# Substitutions in a minibinder against a cupin domain-containing protein

Arg16 is the most distinctive residue of this site. It lies on a target strand running from Glu13 to Arg17, a positive charge set among acidic and nonpolar neighbours. The target is a cupin domain-containing protein from an unclassified *Streptomyces*. Around Arg16 lie a nonpolar patch (Leu25, Phe27, Leu40), a helical face with Trp46, Val50, Tyr53 and the nearby Asp55, and a far edge formed by Val61, Tyr112 and Arg120.

Target sequence: MAGLVRKSFDAPEEVRRASGDMGRLDFVESESGTAVRATLEPGWQWSKHVKPYMDTDSCEVPHLGYVITGTLRIHMDDGEEQDFTPGDLLSVPPGHDAWVVGESPCVFIDWYGCTEQAKR

The binder is a 71-residue helical minibinder. Its fourth helix, roughly residues 57 to 70, supplied most of the starting contacts, while helices 1 and 3 reached Asp55 and the Glu13–Arg17 strand.

Starting binder: LKEIARNIRKGGQKNRRKARKILEDMLKELDPEEDADEVLAIHKGIKALKNPKATKVDLTYWFQTFVFFDQ

Co-folded model of the target and the binder:
Amino acid sequence: MAGLVRKSFDAPEEVRRASGDMGRLDFVESESGTAVRATLEPGWQWSKHVKPYMDTDSCEVPHLGYVITGTLRIHMDDGEEQDFTPGDLLSVPPGHDAWVVGESPCVFIDWYGCTEQAKR
Amino acid sequence: LKEIARNIRKGGQKNRRKARKILEDMLKELDPEEDADEVLAIHKGIKALKNPKATKVDLTYWFQTFVFFDQ
Repeated sequence: MAGLVRKSFDAPEEVRRASGDMGRLDFVESESGTAVRATLEPGWQWSKHVKPYMDTDSCEVPHLGYVITGTLRIHMDDGEEQDFTPGDLLSVPPGHDAWVVGESPCVFIDWYGCTEQAKR
Repeated sequence: LKEIARNIRKGGQKNRRKARKILEDMLKELDPEEDADEVLAIHKGIKALKNPKATKVDLTYWFQTFVFFDQ
């Protein structure tokens, strides 16, 4: 069992920043895995900005997260669609597209790397 | 980049070695001081591709967060 640990997304161990300022990812590492704070700008969409590099029609990674600010719309392959707003838990199965709604950035936490890595 | 995604999808040690080779070649073009975050991300990818416990979904997650450097 790991000891008591405090880390801040404001002092991340790794930052990934897209050219053109479409977004950034702030990474925090623990023995339980990796947690990410994503900041995605208006106009960002997985199928526009990520899919061109992927070998799939939609995102196949499940997500467990929490919206801090802004709005993220998730569209499932079966047609189900929901908007996630501040305070919402995101529980997203494989097979989806996602985009920022409105004129404000969407900021959310993603714990996929923590939940799946801890199970192994 | 898209070749890495194809090798992750195909899976197996052969395709993981192909993906690692591409990443190793990319490291040769980077400055460890100016490109420190990209270098770290590549090393994480190489480590994950060597890890037999890493699943296809784990590798896909790493890769789709990695492509931010090219956006």

Every structure was predicted and every verdict on binding was inferred from such predictions; nothing was measured. Each variant below was built on the running best and compared with it.

## 1. Positions 6 and 64

The first variant placed lysine at Arg6 and glutamate at Gln64. Arg6, on helix 1, had packed against the target's Asp55; Gln64, on helix 4, had hydrogen-bonded to Trp46 and touched Met54. The way I see it, the pair was a predicted gain for binding, and it became the running best. Lys6 made only slight contact with Asp55, whereas Glu64 kept the Trp46 hydrogen bond and also packed against Trp46, Val50 and Met54. That broader contact may have helped, though the two substitutions were not separated.

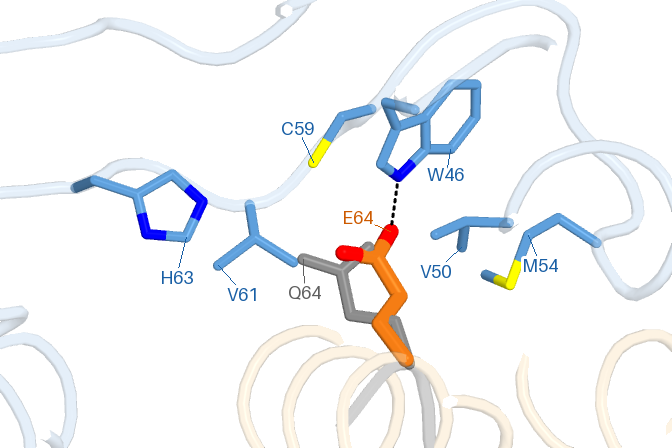
Glutamate (orange) in place of the binder's Gln64 (gray), with target residues including Trp46, Val50 and Met54 in blue. Each close-up shows one of several predicted models, with close polar atoms joined by dashes; the text follows the consensus of the predictions, so the two can differ.

## 2. Positions 37, 57 and 70

Three substitutions followed: glutamate in place of Asp37, threonine in place of Val57 and phenylalanine in place of Asp70. Asp37 had grazed Glu14 and Val15, Val57 had packed on Val61 and Tyr112, and Asp70 had rested on Tyr53. Grafting them onto the running best was predicted to improve its grip on the target, and the variant was carried forward. Glu37 now packed on Val15 and formed a salt bridge with Arg17, while Thr57 and Phe70 kept their predecessors' neighbours. The longer acidic side chain probably suited Arg17, but the gain belongs to the set.

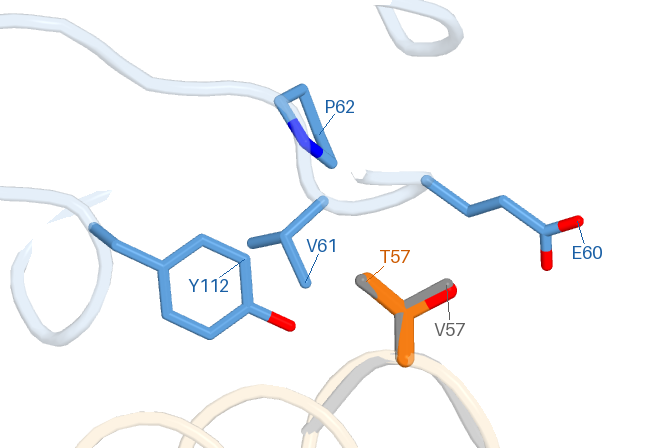
Threonine in place of the binder's Val57, near the target's Val61, Pro62 and Tyr112.

## 3. Positions 57 and 65

Serine replaced both Thr57 and Thr65. Thr57 had packed on Val61 and Tyr112; Thr65 had hydrogen-bonded to Arg16 and packed on Leu25. After these substitutions, the binder was predicted to bind much more loosely, and the running best stood. Ser57 only brushed Pro62. Ser65 kept its hydrogen bond to Arg16 but lost Leu25. Each serine lacks threonine's methyl group, which probably cost nonpolar contact.

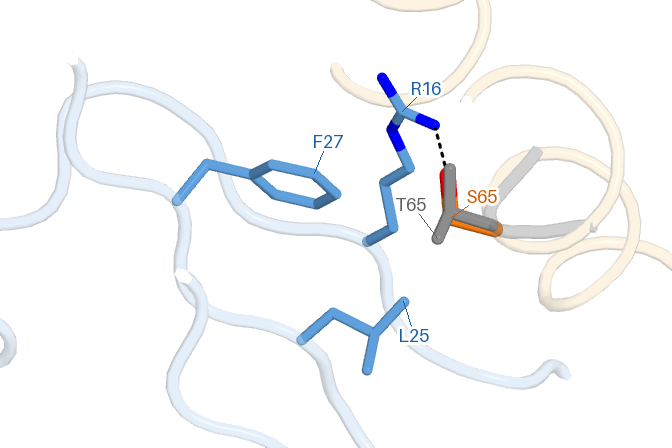
Serine in place of the binder's Thr65, beside the target's Arg16, Leu25 and Phe27.

## 4. Positions 37, 60 and 65

This variant combined aspartate in place of Glu37, glutamate in place of Thr60 and alanine in place of Thr65. Glu37 had held Val15 and Arg17, Thr60 had packed on Val61, and Thr65 had contacted Arg16 and Leu25. In my reading, the trio was a large predicted loss for binding, so it was set aside. Asp37 made only fleeting contact with the strand, Glu60 hardly met Val61, and residue 65 kept just a backbone hydrogen bond to Arg16. Asp37's shorter side chain may explain the lost salt bridge; the shares of the three remain unknown.

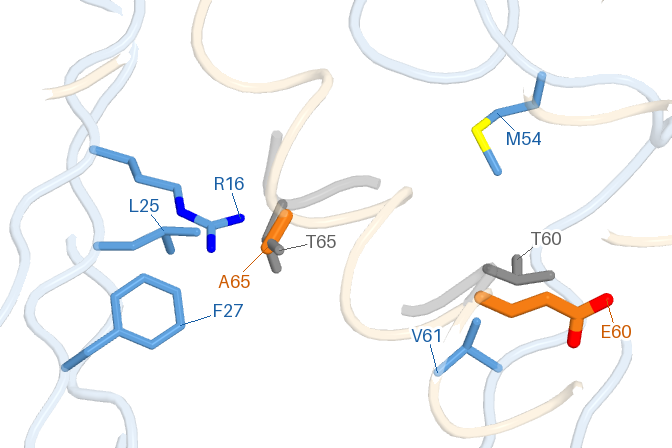
Alanine in place of Thr65 and glutamate in place of Thr60 on the binder, near the target's Arg16, Leu25 and Val61.

## 5. Positions 1, 40 and 50

Isoleucine replaced Leu1, lysine replaced Leu40 and aspartate replaced Lys50. Leu1 had packed on Tyr53 and Leu40 on Glu14, while Lys50 had no steady target contact. Grafting the three onto the running best was predicted to improve its grip plainly, and they were carried forward. Ile1 stayed on Tyr53, and Asp50 remained without steady contact. Lys40 still packed on Glu14 and added a hydrogen bond to the backbone of Glu13. A positive charge probably suits this acidic stretch better than leucine, though the substitutions were tested only together.

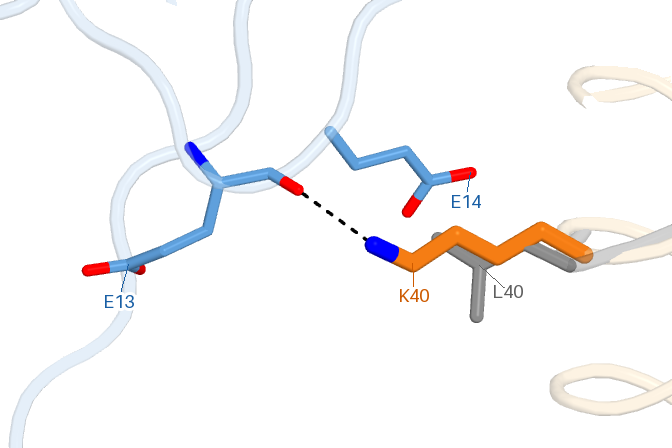
Lysine in place of the binder's Leu40, beside the target's Glu13 and Glu14.

## 6. Positions 37, 61 and 68

Tyrosine replaced Glu37, histidine replaced Tyr61 and methionine replaced Phe68. Glu37 had bonded to Arg17, Tyr61 had packed on Val61, His63 and Tyr112 and hydrogen-bonded to Asp110, and Phe68 had filled a patch from Ala18 to Leu40. After these substitutions, the binder was predicted to bind far more loosely, and the running best was kept. Tyr37 lost the salt bridge, His61 lost His63 and Asp110, and Met68 shifted to Leu25, Trp44 and Val50. Losing the charge pair with Arg17 is one likely contributor among several.

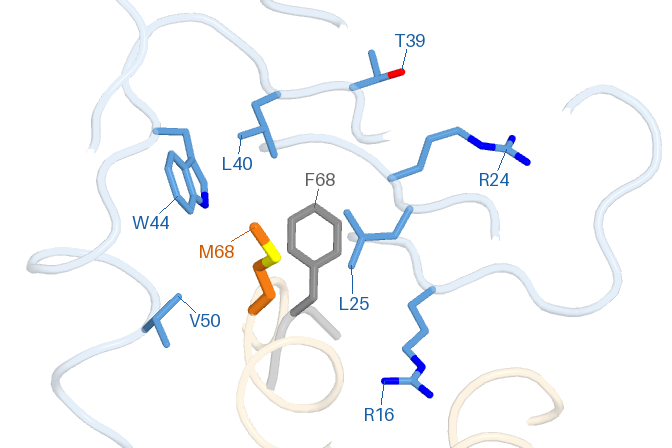
Methionine in place of the binder's Phe68, with target residues including Leu25, Leu40, Trp44 and Val50.

## 7. Positions 2, 44 and 60

Alanine replaced Lys2, proline replaced Lys44 and serine replaced Thr60. Lys2 had packed on Met54, Lys44 had formed salt bridges with Glu14 and Glu29, and Thr60 had packed on Val61. To my eye, this was a large predicted loss for binding, and the running best was unchanged. Ala2 and Ser60 kept only marginal contacts, and Pro44 had none that were steady. Proline has no charge to offer the two glutamates, a probable part of the cost.

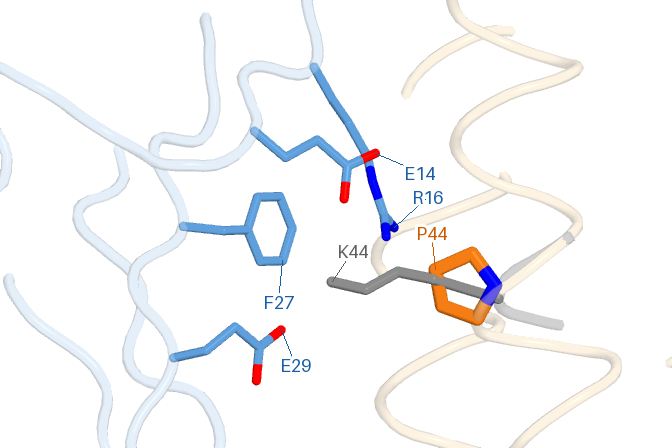
Proline in place of the binder's Lys44, near the target's Glu14, Arg16 and Glu29.

## 8. Positions 1, 6 and 57

Leucine replaced Ile1, arginine replaced Lys6 and valine replaced Thr57. These residues had packed on Tyr53, on Asp55, and on Val61 with Tyr112, respectively; Thr57's backbone had also hydrogen-bonded to Tyr112. Grafting the trio onto the running best was predicted to loosen its grip, and it was not adopted. All three newcomers kept the same packing partners, and only the backbone hydrogen bond at 57 disappeared. The contacts explain little of this result.

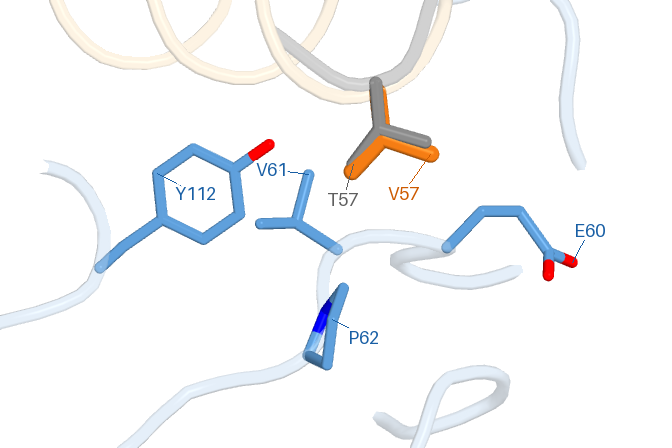
Valine in place of the binder's Thr57, near the target's Val61, Pro62 and Tyr112.

## 9. Positions 9, 40 and 70

Alanine replaced Arg9, arginine replaced Lys40 and isoleucine replaced Phe70. Arg9 had formed a salt bridge with Asp55, Lys40 had contacted Glu13 and Glu14, and Phe70 had packed on Tyr53. After these substitutions, the binder was predicted to bind much more loosely, leaving the running best in place. Arg40 preserved Lys40's contacts, but Ala9 nearly lost Asp55 and Ile70 lost Tyr53. Removing the charge opposite Asp55 probably hurt, as may the loss of the aromatic ring at 70.

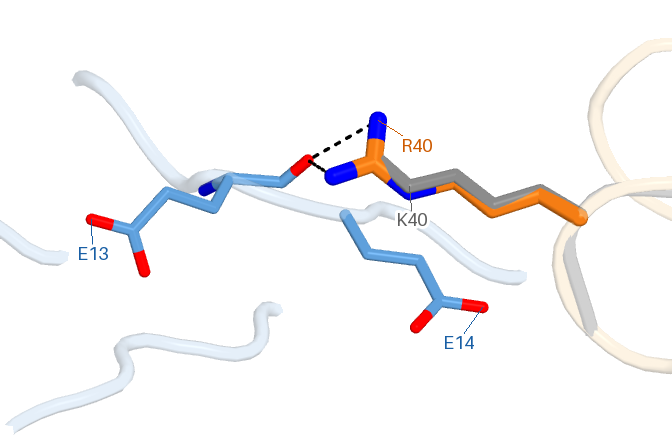
Arginine in place of the binder's Lys40, beside the target's Glu13 and Glu14.

## 10. Positions 58 and 68

Glutamate replaced Asp58 and tryptophan replaced Phe68. Asp58 had hydrogen-bonded to Tyr112 and formed a salt bridge with Arg120; Phe68 had packed on Ala18, Gly23, Arg24, Leu25 and Leu40. As I read it, the pair was a large predicted loss for binding, and it was dropped. Yet Glu58 kept the salt bridge, and Trp68 kept every neighbour while adding Trp44. Tryptophan's extra bulk may have strained the fit, but the contacts do not settle the matter.

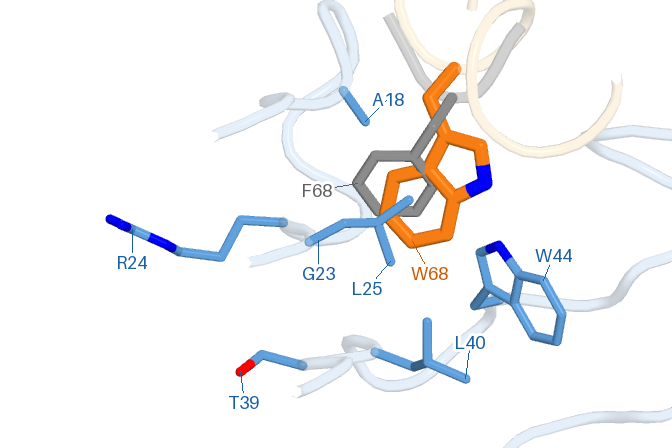
Tryptophan in place of the binder's Phe68, with target residues including Ala18, Leu25, Leu40 and Trp44.

## 11. Positions 41 and 71

Tyrosine replaced Ala41 and arginine replaced Gln71. Ala41 had packed on Arg16, while Gln71 had touched Met22 and hydrogen-bonded to Trp44 and the backbone of His49. Grafting both onto the running best was predicted to loosen its grip greatly, so neither was kept. Tyr41 gained Glu14 and Phe27, but Arg71 lost Gln71's partners and only skimmed Ser19, Gly20 and Tyr53. The longer, charged side chain was probably a poor substitute for glutamine there.

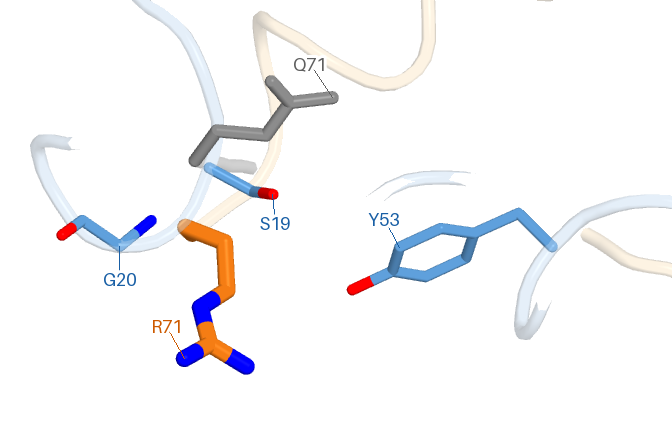
Arginine in place of the binder's Gln71, near the target's Ser19, Gly20 and Tyr53, with the old binder laid onto the new pose.

## 12. Positions 6, 64 and 69

Arginine replaced Lys6, aspartate replaced Glu64 and tyrosine replaced Phe69. Lys6 had packed on Asp55, Glu64 had gripped Trp46, Val50 and Met54, and Phe69 had packed on Arg16 with backbone hydrogen bonding to Ser19. After these substitutions, the binder was predicted to bind far more loosely, and the running best remained. Arg6 gained a salt bridge with Asp55, and Tyr69 largely held its place. Asp64 kept the Trp46 hydrogen bond but none of the packing, probably because its side chain is shorter.

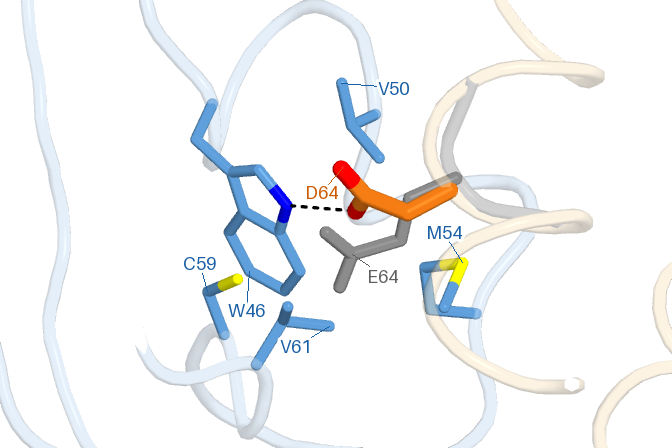
Aspartate in place of the binder's Glu64, with target residues including Trp46, Val50 and Met54.

## 13. Positions 37 and 65

Leucine replaced Glu37 and tyrosine replaced Thr65. Glu37 had paired with Arg17 and packed on Val15; Thr65 had hydrogen-bonded to Arg16 and packed on Leu25. From where I stand, this was a large predicted loss for binding, and the running best held. Leu37 kept Val15 alone. Tyr65 reached Leu25, Phe27 and Tyr112 and hydrogen-bonded to Asp110, so added contact there did not rescue the variant. Leucine's inability to pair with Arg17 probably contributed.

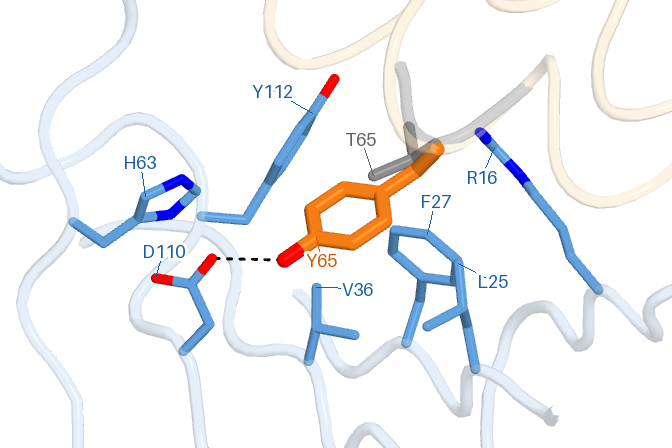
Tyrosine in place of the binder's Thr65, with target residues including Arg16, Phe27, Asp110 and Tyr112.

## 14. Positions 63 and 68

Valine replaced Phe63 and tyrosine replaced Phe68. Phe63 had packed on Tyr53 and Met54, and Phe68 on the patch from Ala18 to Leu40. Grafting the pair onto the running best was predicted to loosen its grip, and it was not carried forward. Val63 kept Met54 but lost Tyr53; Tyr68 kept Gly23, Leu25 and Leu40 but lost Ala18 and Arg24. The smaller valine probably left Tyr53 less well covered.

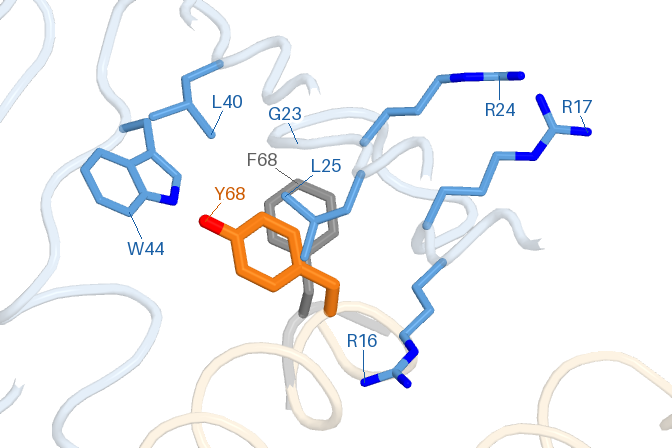
Tyrosine in place of the binder's Phe68, with target residues including Gly23, Arg24, Leu25 and Leu40.

## 15. Positions 66, 68 and 69

Glutamate replaced Phe66, leucine replaced Phe68 and tryptophan replaced Phe69. Phe66 had scarcely met Arg16, Phe68 had filled the nonpolar patch, and Phe69 had packed on Arg16. After these substitutions, the binder was predicted to bind much more loosely, and the running best stayed. Glu66 gained a salt bridge with Arg16 but sat near the like-charged Glu14. Leu68 moved to Val50 and Tyr53, while Trp69 spread from Arg16 to Leu25. Leucine, smaller and without a ring, probably replaced Phe68 poorly.

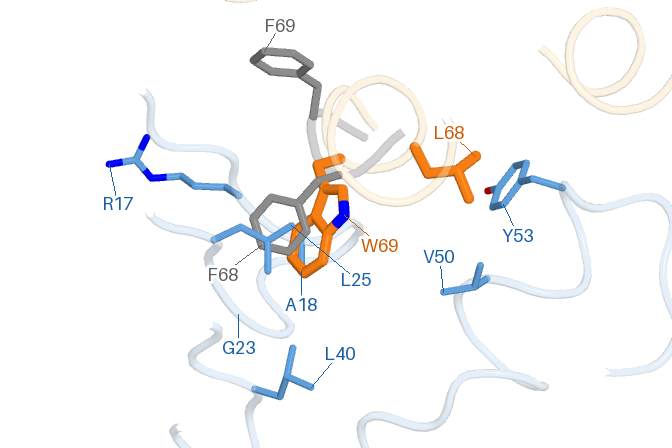
Leucine in place of Phe68 and tryptophan in place of Phe69 on the binder, near target residues including Ala18, Leu25 and Val50, with the old binder laid onto the new pose.

## 16. Positions 57 and 58

Tryptophan replaced Thr57 and tyrosine replaced Asp58. Thr57 had packed on Val61 and Tyr112, and Asp58 had bonded to Tyr112 and Arg120. I would call this pair a predicted loss for binding, and it was set aside. Trp57 packed on Pro62, Tyr112, Gly113 and Ala118, but Tyr58 had no steady contact. Tyrosine carries no negative charge to pair with Arg120, a likely part of the cost.

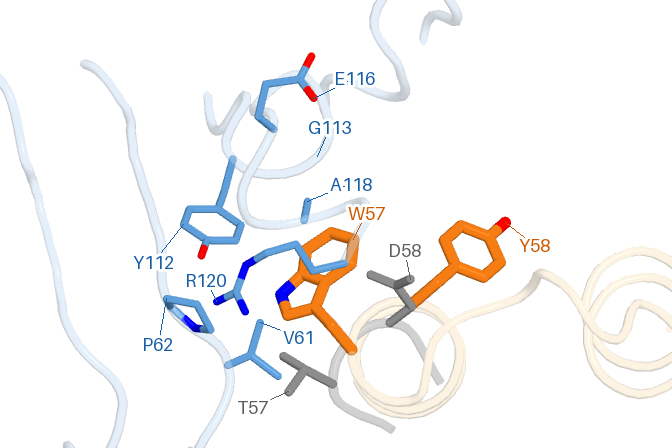
Tryptophan in place of Thr57 and tyrosine in place of Asp58 on the binder, near target residues including Pro62, Tyr112 and Arg120.

## 17. Positions 37, 63 and 66

Glutamine replaced Glu37, isoleucine replaced Phe63 and leucine replaced Phe66. Glu37 had paired with Arg17, Phe63 had packed on Tyr53 and Met54, and Phe66 had lightly met Arg16. Grafting the three onto the running best was predicted to loosen its grip greatly, and they were not retained. Gln37 barely reached Glu14 and Val15, Ile63 lost Tyr53, and Leu66 changed little. Glutamine is about glutamate's size but uncharged, so losing the charge probably mattered.

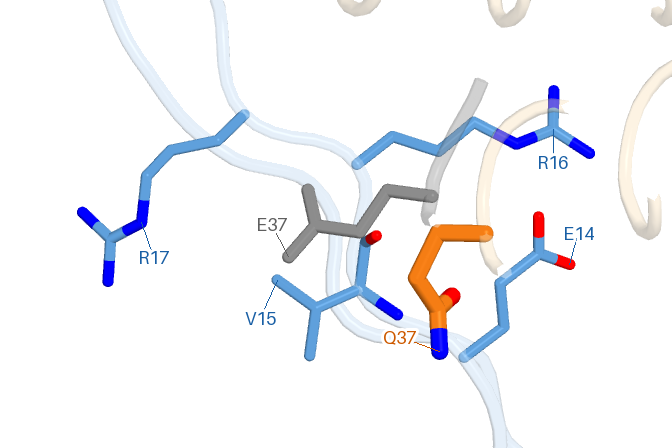
Glutamine in place of the binder's Glu37, near the target's Glu14, Val15, Arg16 and Arg17.

## What this target wants from a binder

The best design overall was the fifth variant, predicted to bind far better than the start. It carried Ile1, Lys6, Glu37, Lys40, Asp50, Thr57, Glu64 and Phe70.

Final binder: IKEIAKNIRKGGQKNRRKARKILEDMLKELDPEEDAEEVKAIHKGIKALDNPKATKTDLTYWFETFVFFFQ

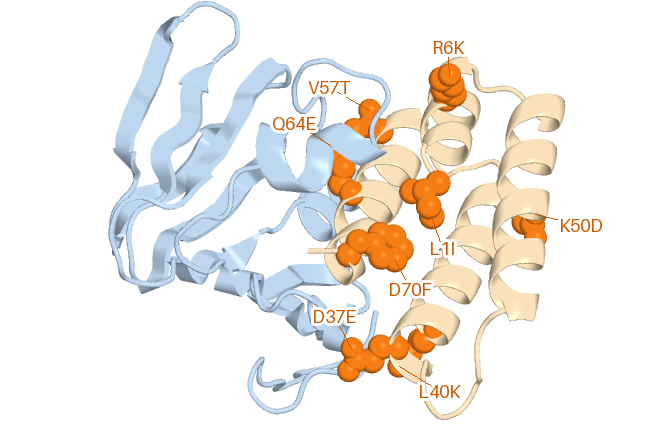
The whole final complex, target pale blue and binder pale orange, with side chains that differ from the start as orange spheres.

The predictions favor charges matched to the target's. Glutamate at 37 suits Arg17: aspartate, tyrosine, leucine and glutamine all appeared in weaker predicted variants, always with other substitutions. Lysines at 40 and 44 suit the acidic strand, Arg9 suits Asp55, and Asp58 suits Tyr112 and Arg120. Arginine at 40 kept lysine's contacts, so its effect is unresolved, as is the choice between lysine and arginine at 6.

They also favor phenylalanine at 68 against the Ala18–Leu40 patch; methionine, tryptophan, tyrosine and leucine all came in losing combinations. Phenylalanines at 63 and 70 cover Tyr53, where smaller aliphatic residues lost that contact. Threonine at 57 and 65 combines modest size with polarity, and neither smaller nor bulkier replacements fared well. Glutamate at 64 serves Trp46 and its neighbours better than the shorter aspartate appeared to, and Gln71 is best left alone.

What to avoid is shortening or neutralizing the charged contacts, trimming the aromatic ones, or assuming that more contact means tighter predicted binding. Most substitutions were tested in groups, so these preferences remain provisional.